# Reading an antibody interface with a DUF2442 protein

The starting design is an antibody Fv that sits across a loop and the neighbouring strands of its target, a DUF2442 domain-containing protein from Bacteroidales. Every structure and outcome here is a computer prediction, untested by experiment.

Target sequence: MCKYKDIDLGIKKLDFNVKRGAMAVFLTDGREVIVPVSMFPDIKKLSKAQREDYMIMDDQYFSFESLSRIYSIKDVLRC

Starting design: VH: EVTLKESGPALVKPTQTLTLTCTFSGFDPSTDKPFFGWIRQPPGKALEWLANINSYDEEYYNPSLKNRLTISKDTSKNQVVLTMTNMDPVDTATYYCARLLHWLAVVWGQGTMVTVSS VL: DIQMTQSPSSLSASVGDRVTITCLASEDIYLELAWYQQKPGKAPKLLIYAVDLLQSGVPSRFSGSGSGTDYTLTISSLQPEDFATYYCQQSYNNTMTFGGGTKVEIK

Predicted starting complex, target first:
């Protein structure tokens, strides 16, 4: 079971340029999780500028100004 | 520090169009994103969201009111404008401008009271 | 459209009491839930966002919890300055919807 809130693990930053069609999620413990952007159709529809203009919320969530949704590490890991 | 001040008419007759202007100051374009919204509150009643406009000029409206609302922004004038058509006495409320971060109203203006009556 | 049902509509409590306010969404809002405090004659003030994250300067006696459709604001030890009306707000589906408000009065 993935217990994101029970683990002292956060989100430090994103990188959309690591690999074509991918999003890297950098964790506060130094690990990287690389997922297809297609896992998140809403994010895929954003322009390059809109995706790169993301916000990290208290190391726990990431969000985009053009989407009224927050994303957690739980969303990235699909748990 | 970003501050906001609403201006517009205090009294509007039914069927008229309301135009409200929000003037923002203390805005640093290098760090502050121009994402703004309008929220109203009838006397003694709950808050009601009206419209948002983000840094990319994308506009979002309360679905129940969208045919009556237009939001616009002119960052060169430090202004956000709300237009609401076909005003009715039930639209009597305090109208607030807000600065938004991820759809959260993090800074609010003081509000301006608009009364709709004959 | 997502509706937010807030309860109770009002309550009275003594200084030092634990106060709980509930907000129910008509459908899952995926943690897109915030709480605002409004004192008479003033604009609202953001307290909590993303269910349980405190806005800067908000006292630690305020906390939030919940998931799915059920969300709760808790004041662990009510202070005289906490009398106000509290509103929840969702922002999941490119809209903002506020609850009906909960007026907290100090006995």
């Amino acid at each position: 079971m993935c217990k994101y809130k029970d683990i002292d693990l956060g989100i430090k930053k994103l990188d959309f340029n690591v690999k074509r069609g991918a999003m890297a999620v950098f964790l506060t413990d130094g690990r990287e999780v690389i997922v297809p952007v297609s896992m998140f159709p809403d994010i895929k529809k954003l322009s390059k500028a809109q995706r790169e203009d993301y916000m990290i919320m208290d190391d726990q969530y990431f969000s985009f100004e053009s989407l009224s949704r927050i994303y957690s590490i739980k969303d990235v890991l699909r748990c | 520090e970003v501050t906001l001040k609403e201006s517009g008419p205090a009294l509007v007759k039914p069927t008229q169009t309301l135009t409200l202007t929000c003037t923002f100051s203390g805005f640093d374009p290098s760090t502050d994103k121009p994402f703004f919204g309008w929220i109203r509150q009838p006397p003694g009643k709950a808050l009601e969201w009206l419209a948002n406009i983000n840094s990319y000029d994308e506009e979002y409206y309360n679905p129940s009111l969208k045919n009556r609302l237009t939001i616009s922004k002119d960052t060169s004038k430090n202004q956000v404008v709300l237009t609401m058509t076909n005003m009715d006495p039930v639209d009597t409320a305090t109208y607030y401008c807000a600065r938004l971060l991820h759809w959260l109203a993090v800074v609010w203006g003081q509000g301006t009271m608009v009364t709709v009556s004959s | 459209d997502i509706q937010m049902t807030q309860s109770p509509s009002s309550l009275s409590a003594s200084v030092g009491d634990r106060v709980t306010i509930t907000c129910l969404a008509s459908e899952d809002i995926y943690l897109e839930l915030a709480w605002y405090q409004q004192k008479p004659g003033k604009a609202p003030k953001l307290l909590i966002y993303a269910v349980d994250l405190l806005q800067s300067g908000v006292p630690s006696r305020f906390s939030g919890s919940g998931s799915g459709t059920d969300y709760t604001l808790t004041i662990s030890s009510l202070q005289p300055e906490d009398f106000a009306t509290y509103y929840c707000q969702q922002s999941y589906n490119n809209t903002m919807t506020f609850g009906g408000g909960t007026k907290v009065e100090i006995k």

Residues are numbered sequentially along each chain, not by an antibody scheme. The heavy chain's first two binding loops, CDR-H1 and CDR-H2, meet a polar patch formed by target Q50, D53, E65 and S66. CDR-H3 reaches toward target S63 and S68. The light chain hydrogen-bonds along target S68, R69 and I70 and rests against target M57 and Y61.

Each variant is built on, and compared with, the best design so far, called the template.

## CDR-H2 and the polar loop

Due to heavy-chain E58K, the predicted interaction is severely undermined. In the template, this glutamate hydrogen-bonds to target S66. Lysine reverses the charge and cannot accept a hydrogen bond with its side chain, which may explain the loss. The variant cannot be placed reliably on the target, so its contacts are unknown, and the template stays.

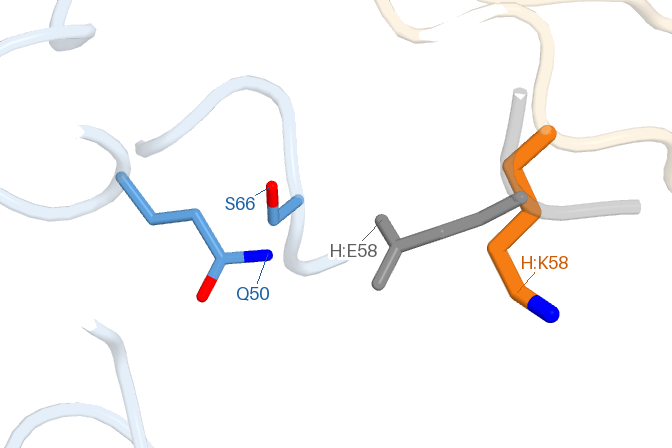
Heavy-chain E58K near target Q50 and S66, with the old side chain gray, the new one orange and target residues blue. Here and below, any dashes link polar atoms that lie close in one sampled model; the text counts only contacts that most of the models share.

Variant heavy-chain S55H behaves as a badly compromised binder in the prediction. The serine holds target E65 through both backbone and side-chain hydrogen bonds. A small hydroxyl probably allows a close approach that an imidazole ring would obstruct, although there is again no trustworthy bound structure to inspect. Serine is retained.

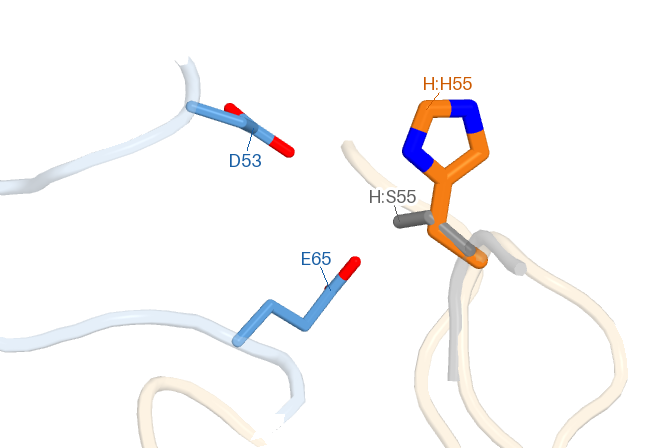
Heavy-chain S55H beside target D53 and E65.

## The face of the target's strands

Predicted binding to the target under light-chain A50I is improved. Alanine at this CDR-L2 position reaches only target Y61, whereas isoleucine also meets target M57 and I70. These residues form a largely hydrophobic patch, which a larger, branched hydrocarbon plausibly covers better. The gain comes even though light-chain Y49 leaves target M57 and heavy-chain H102 leaves target R69. This variant becomes the template.

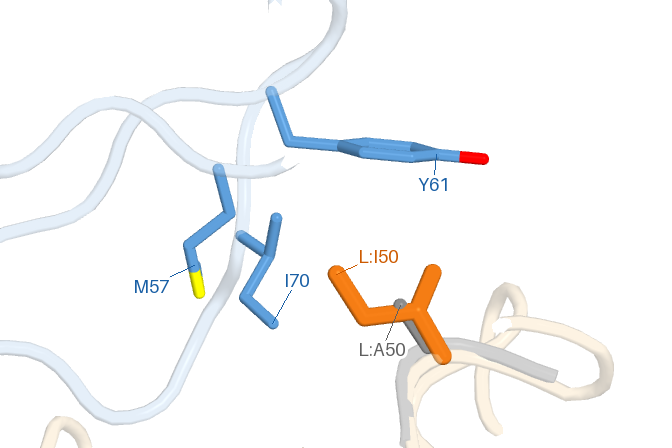
Light-chain A50I with target M57, Y61 and I70.

Combining heavy-chain H102V, L104I and A105L with light-chain Y92H likely favors complex formation, as modelled. In CDR-H3, valine gives up the histidine's hydrogen bond to target S63 but lies against target M55, M57, S63 and F64. Heavy-chain I104 only grazes target M57, and L105 makes no lasting contact.

Light-chain H92 loses the tyrosine's backbone hydrogen bond to target S68 and most of its contact with target R69, while light-chain N93 gains a backbone bond to that same serine. Broader nonpolar packing may help, but no single substitution can take the credit. All four are carried forward.

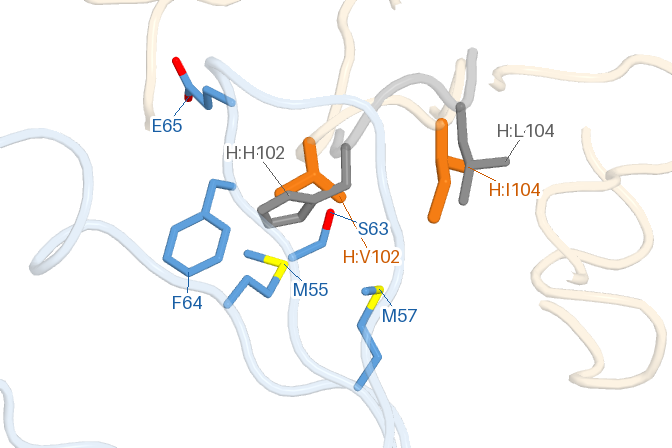
Heavy-chain H102V and L104I among target M55, M57, S63, F64 and E65.

Due to heavy-chain V102H and light-chain Y30G together, the modelled interaction is reinforced. The returning histidine keeps valine's contacts with target M55, S63 and F64, and hydrogen-bonds to target S63 and the backbone of target F64. A ring that both packs and bonds seems suited to this mixed surface.

Light-chain position 30 has no steady target contact before or after, yet its neighbour L31 now meets target Y61 and I70, and light-chain E32 recovers a bond to the target I70 backbone that the previous variant lost. Glycine may let CDR-L1 settle differently, so the gain need not be histidine's. Both substitutions enter the template.

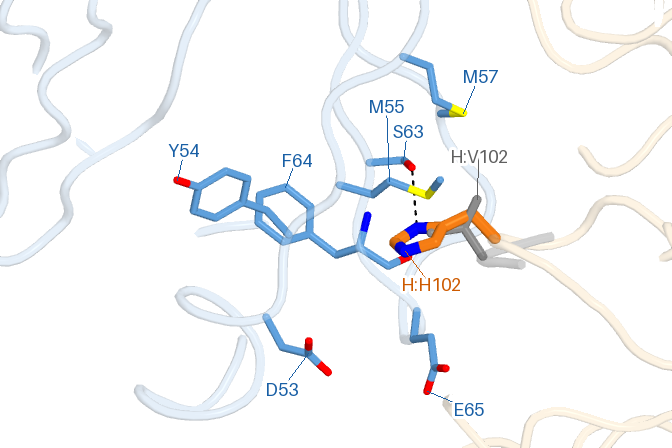
Heavy-chain V102H with nearby target residues, including M55, M57, S63 and F64.

## The flanks of the interface

Variant heavy-chain Y56F is predicted to bind about as well as the template. Removing the hydroxyl costs a hydrogen bond to target D53, but the ring still lies against target Q50 and D53 and also reaches target A49. The hydroxyl therefore appears dispensable. With no clear gain, tyrosine stays.

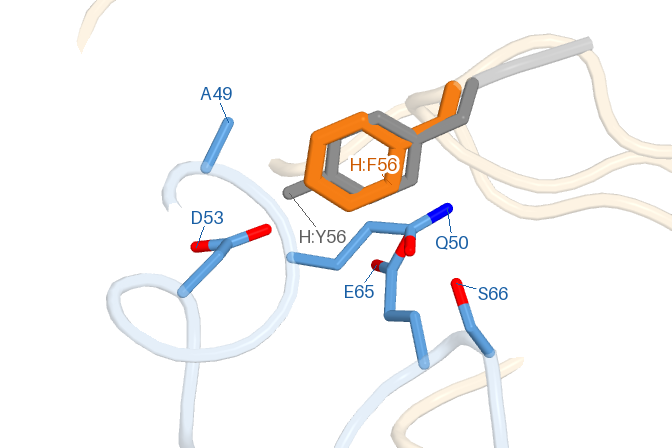
Heavy-chain Y56F near target A49, Q50 and D53.

Computed binding under light-chain I50Y, L53H, S91N and N93P is greatly impaired. In CDR-L2, both new residues lose contact with target Y61, although light-chain H53 hydrogen-bonds to target D58. In CDR-L3, N91 keeps its backbone bond to target S68, while P93 loses its own. Proline lacks an amide hydrogen and restricts backbone shape, so it is one suspect, and the uncovered target Y61 is another. The set is discarded.

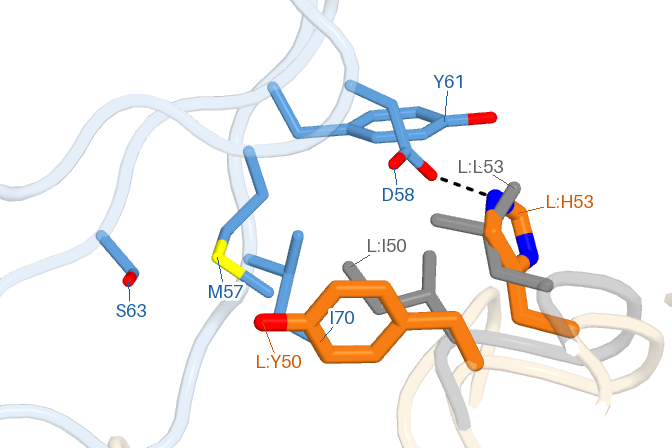
Light-chain I50Y and L53H with target M57, D58, Y61 and I70.

Light-chain L31I is expected to leave complex formation essentially unaffected. Both isomers lie against target Y61 and I70, suggesting that this edge of the hydrophobic patch accepts either branching pattern. Heavy-chain K33 loses its contact with target E65 at no evident cost. The template keeps leucine.

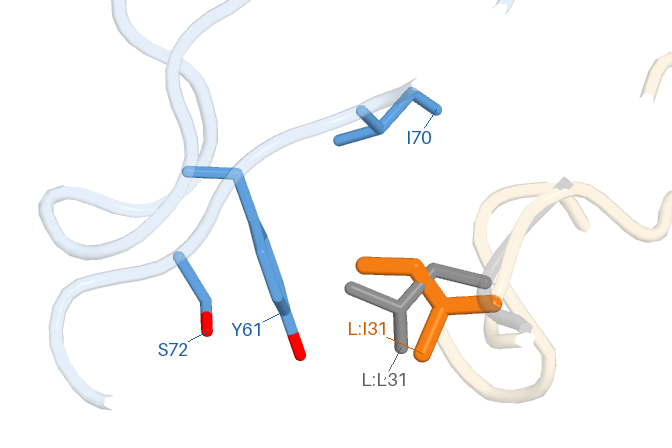
Light-chain L31I beside target Y61, I70 and S72.

## Around target D53, E65 and S68

Due to heavy-chain K33H and H102R with light-chain E32R and S91D, the predicted interaction is strongly undermined. Heavy-chain H33 loses the lysine's salt bridge to target D53. Heavy-chain R102 forms its own bridge to that aspartate but gives up the hydrogen bonds to target S63 and F64.

Light-chain R32 loses the bond to the target I70 backbone and puts a positive charge beside target R69, where repulsion is plausible. Light-chain D91 keeps its backbone bond to target S68. A new salt bridge evidently does not guarantee a better design, and none of these substitutions is kept.

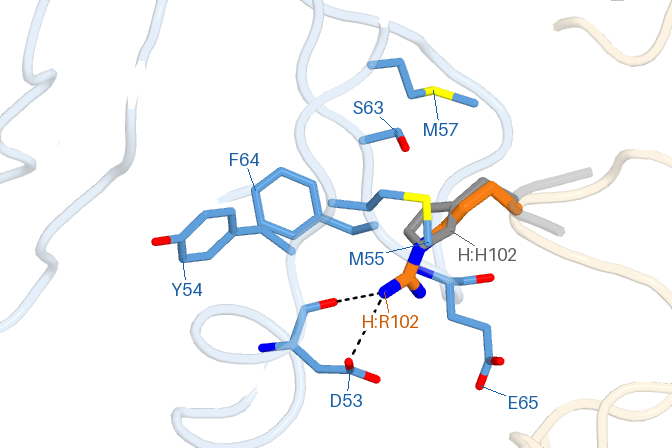
Heavy-chain H102R amid target D53, M55, S63, F64 and E65.

The variant with heavy-chain F35Y, Y56F and I104Q plus light-chain I50A behaves, in the prediction, as a binder roughly equivalent to the template. Heavy-chain Y35 still meets target E65, F56 packs as it did alone, and Q104 only brushes the target.

Light-chain A50 loses target M57 and I70, which the earlier isoleucine result suggests should hurt. However, light-chain Y49 and L53 now cover target M57, and light-chain D52 hydrogen-bonds to target Y61, perhaps compensating. The template is unchanged.

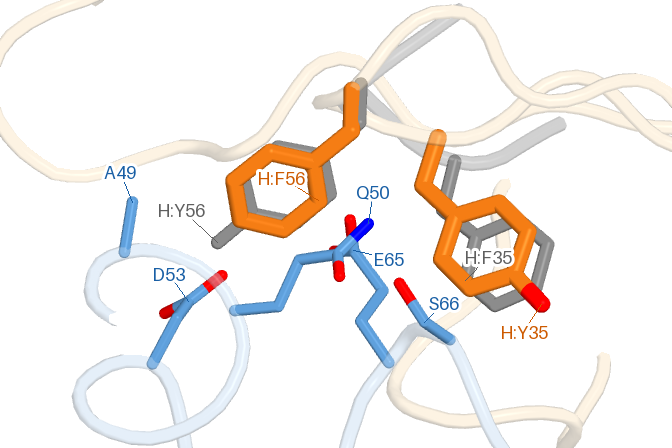
Heavy-chain Y56F and F35Y with target A49, Q50, D53 and E65.

Modelled binding under heavy-chain K33N, N54H and Y56N with light-chain N94H is impaired. The two new asparagines give up the salt bridge and hydrogen bond to target D53 and the ring packing against target Q50, while heavy-chain H54 remains marginal. Nearby, heavy-chain E58, Y60 and W103 also lose hydrogen bonds.

Heavy-chain N56 gains a backbone bond to target E65, and light-chain H94 bonds to target S66 and S68, but these apparently cannot offset the disruption of the polar patch. The variant is set aside.

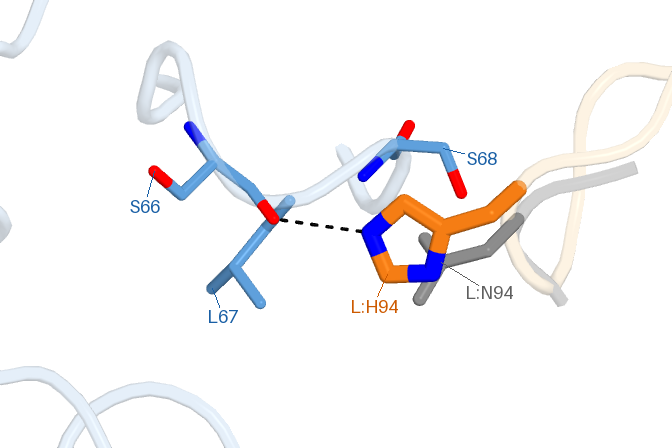
Light-chain N94H alongside target S66, L67 and S68.

Pairing heavy-chain S55I with W103L likely disfavors complex formation, according to the prediction. Isoleucine touches target E65 without serine's hydrogen bonds. Leucine keeps contact with target S68 but loses tryptophan's contact with target L67 and its bond to the target E65 backbone. The heavy-chain K33 salt bridge also shifts from target D53 to E65. Both substitutions remove a side-chain hydrogen-bond donor, so either could be responsible, and neither is adopted.

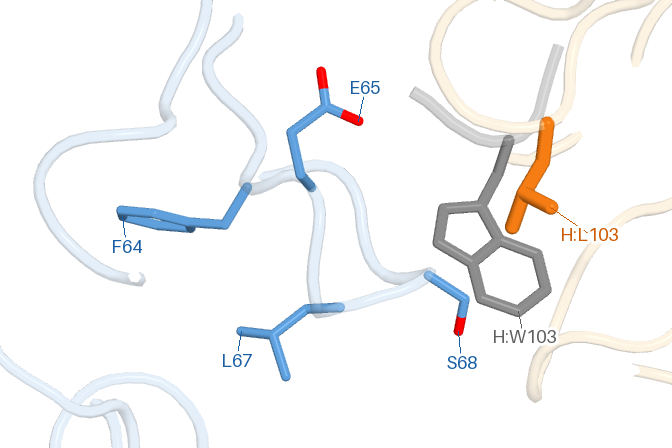
Heavy-chain W103L near target F64, E65, L67 and S68.

## Around target Y61 and I70

Due to light-chain E32Y, the computed interaction is sharply undermined. Tyrosine lies against target S68, R69 and I70 but lacks glutamate's hydrogen bond to the target I70 backbone. It also removes a negative charge beside target R69. Because this substitution comes alone, it suggests that the carboxylate matters more here than extra packing, in keeping with the variant carrying arginine. Glutamate remains.

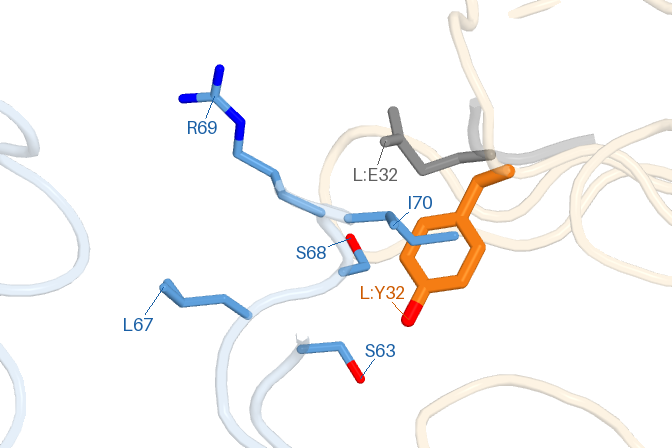
Light-chain E32Y with target S68, R69 and I70.

The variant combining heavy-chain N54S with light-chain L31H, L53V and S91N is predicted to be a compromised binder. Heavy-chain S54 loses an already faint contact. Light-chain H31 brings a more polar ring against target Y61 and I70, and the shorter V53 no longer reaches target Y61. Light-chain N91 adds a bond to the target S68 backbone as light-chain N93 loses its bond to that residue. Poorer nonpolar coverage is a possible cause, though it is not isolated. The template stands.

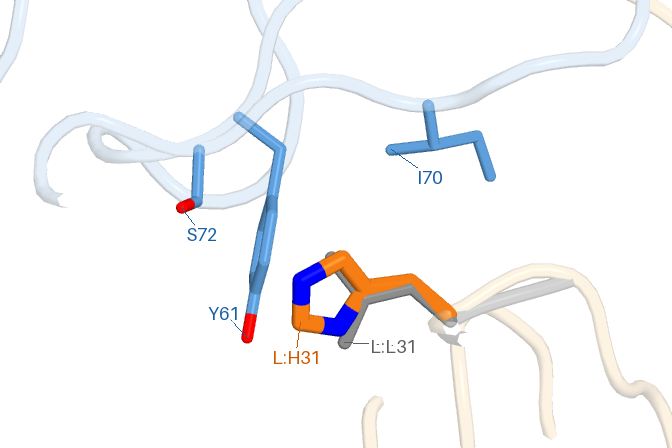
Light-chain L31H next to target Y61, I70 and S72.

Predicted binding under heavy-chain I104Y is preserved. Isoleucine just skims target M57, and tyrosine just skims target I70. Like leucine and glutamine before them, neither engages the target firmly, so this position probably contributes little directly. Isoleucine is kept.

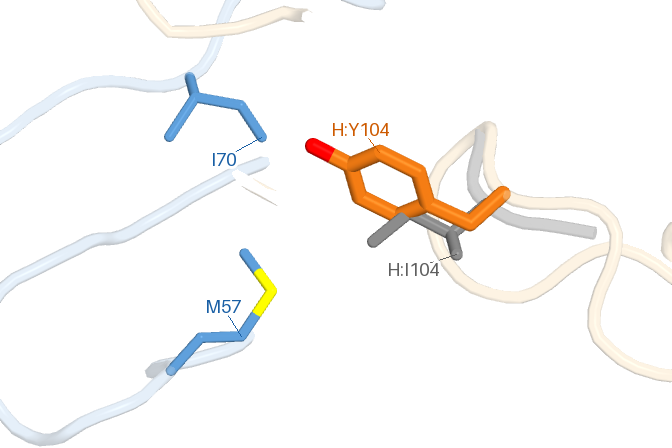
Heavy-chain I104Y near target M57 and I70.

## The interface as a whole

The best design overall is the template produced by heavy-chain V102H and light-chain Y30G. It differs from the start by heavy-chain L104I and A105L and light-chain Y30G, A50I and Y92H, with heavy-chain position 102 back at histidine. It ranks far above the starting design, and its interface is predicted with confidence.

Final design: VH: EVTLKESGPALVKPTQTLTLTCTFSGFDPSTDKPFFGWIRQPPGKALEWLANINSYDEEYYNPSLKNRLTISKDTSKNQVVLTMTNMDPVDTATYYCARLLHWILVVWGQGTMVTVSS VL: DIQMTQSPSSLSASVGDRVTITCLASEDIGLELAWYQQKPGKAPKLLIYIVDLLQSGVPSRFSGSGSGTDYTLTISSLQPEDFATYYCQQSHNNTMTFGGGTKVEIK

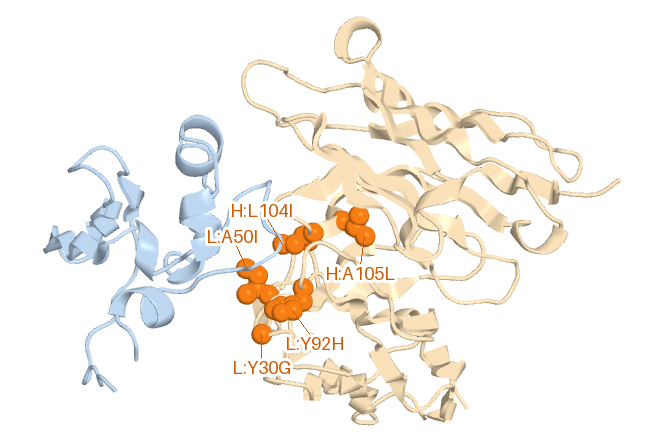
The final complex, with the target pale blue, the binder pale orange and side chains that differ from the start as orange spheres.

Against the target's polar patch, the predictions favor a small hydrogen-bonding serine at heavy-chain 55 for target E65, and glutamate at heavy-chain 58 for target Q50 and S66. Either tyrosine or phenylalanine serves at heavy-chain 56. With support only from combined substitutions, they also favor heavy-chain K33 for target D53, heavy-chain H102 for target S63 and F64, and heavy-chain W103 along the target loop.

On the light chain, they favor E32 beside target R69 and I70, and aliphatic side chains over target M57, Y61 and I70: isoleucine at 50, leucine or isoleucine at 31, and probably leucine at 53. Light-chain S91, N93 and N94 hold target S68 largely through their backbones, so loop shape is likely important there. Heavy-chain 104 tolerates variety.

The clearest things to avoid are lysine at heavy-chain 58, histidine at heavy-chain 55 and tyrosine at light-chain 32. Proline at light-chain 93 and substitutions that uncover target Y61 also deserve caution. Overall, the predictions favor adding nonpolar contact over the target's hydrophobic patch while keeping the hydrogen bonds to its loop.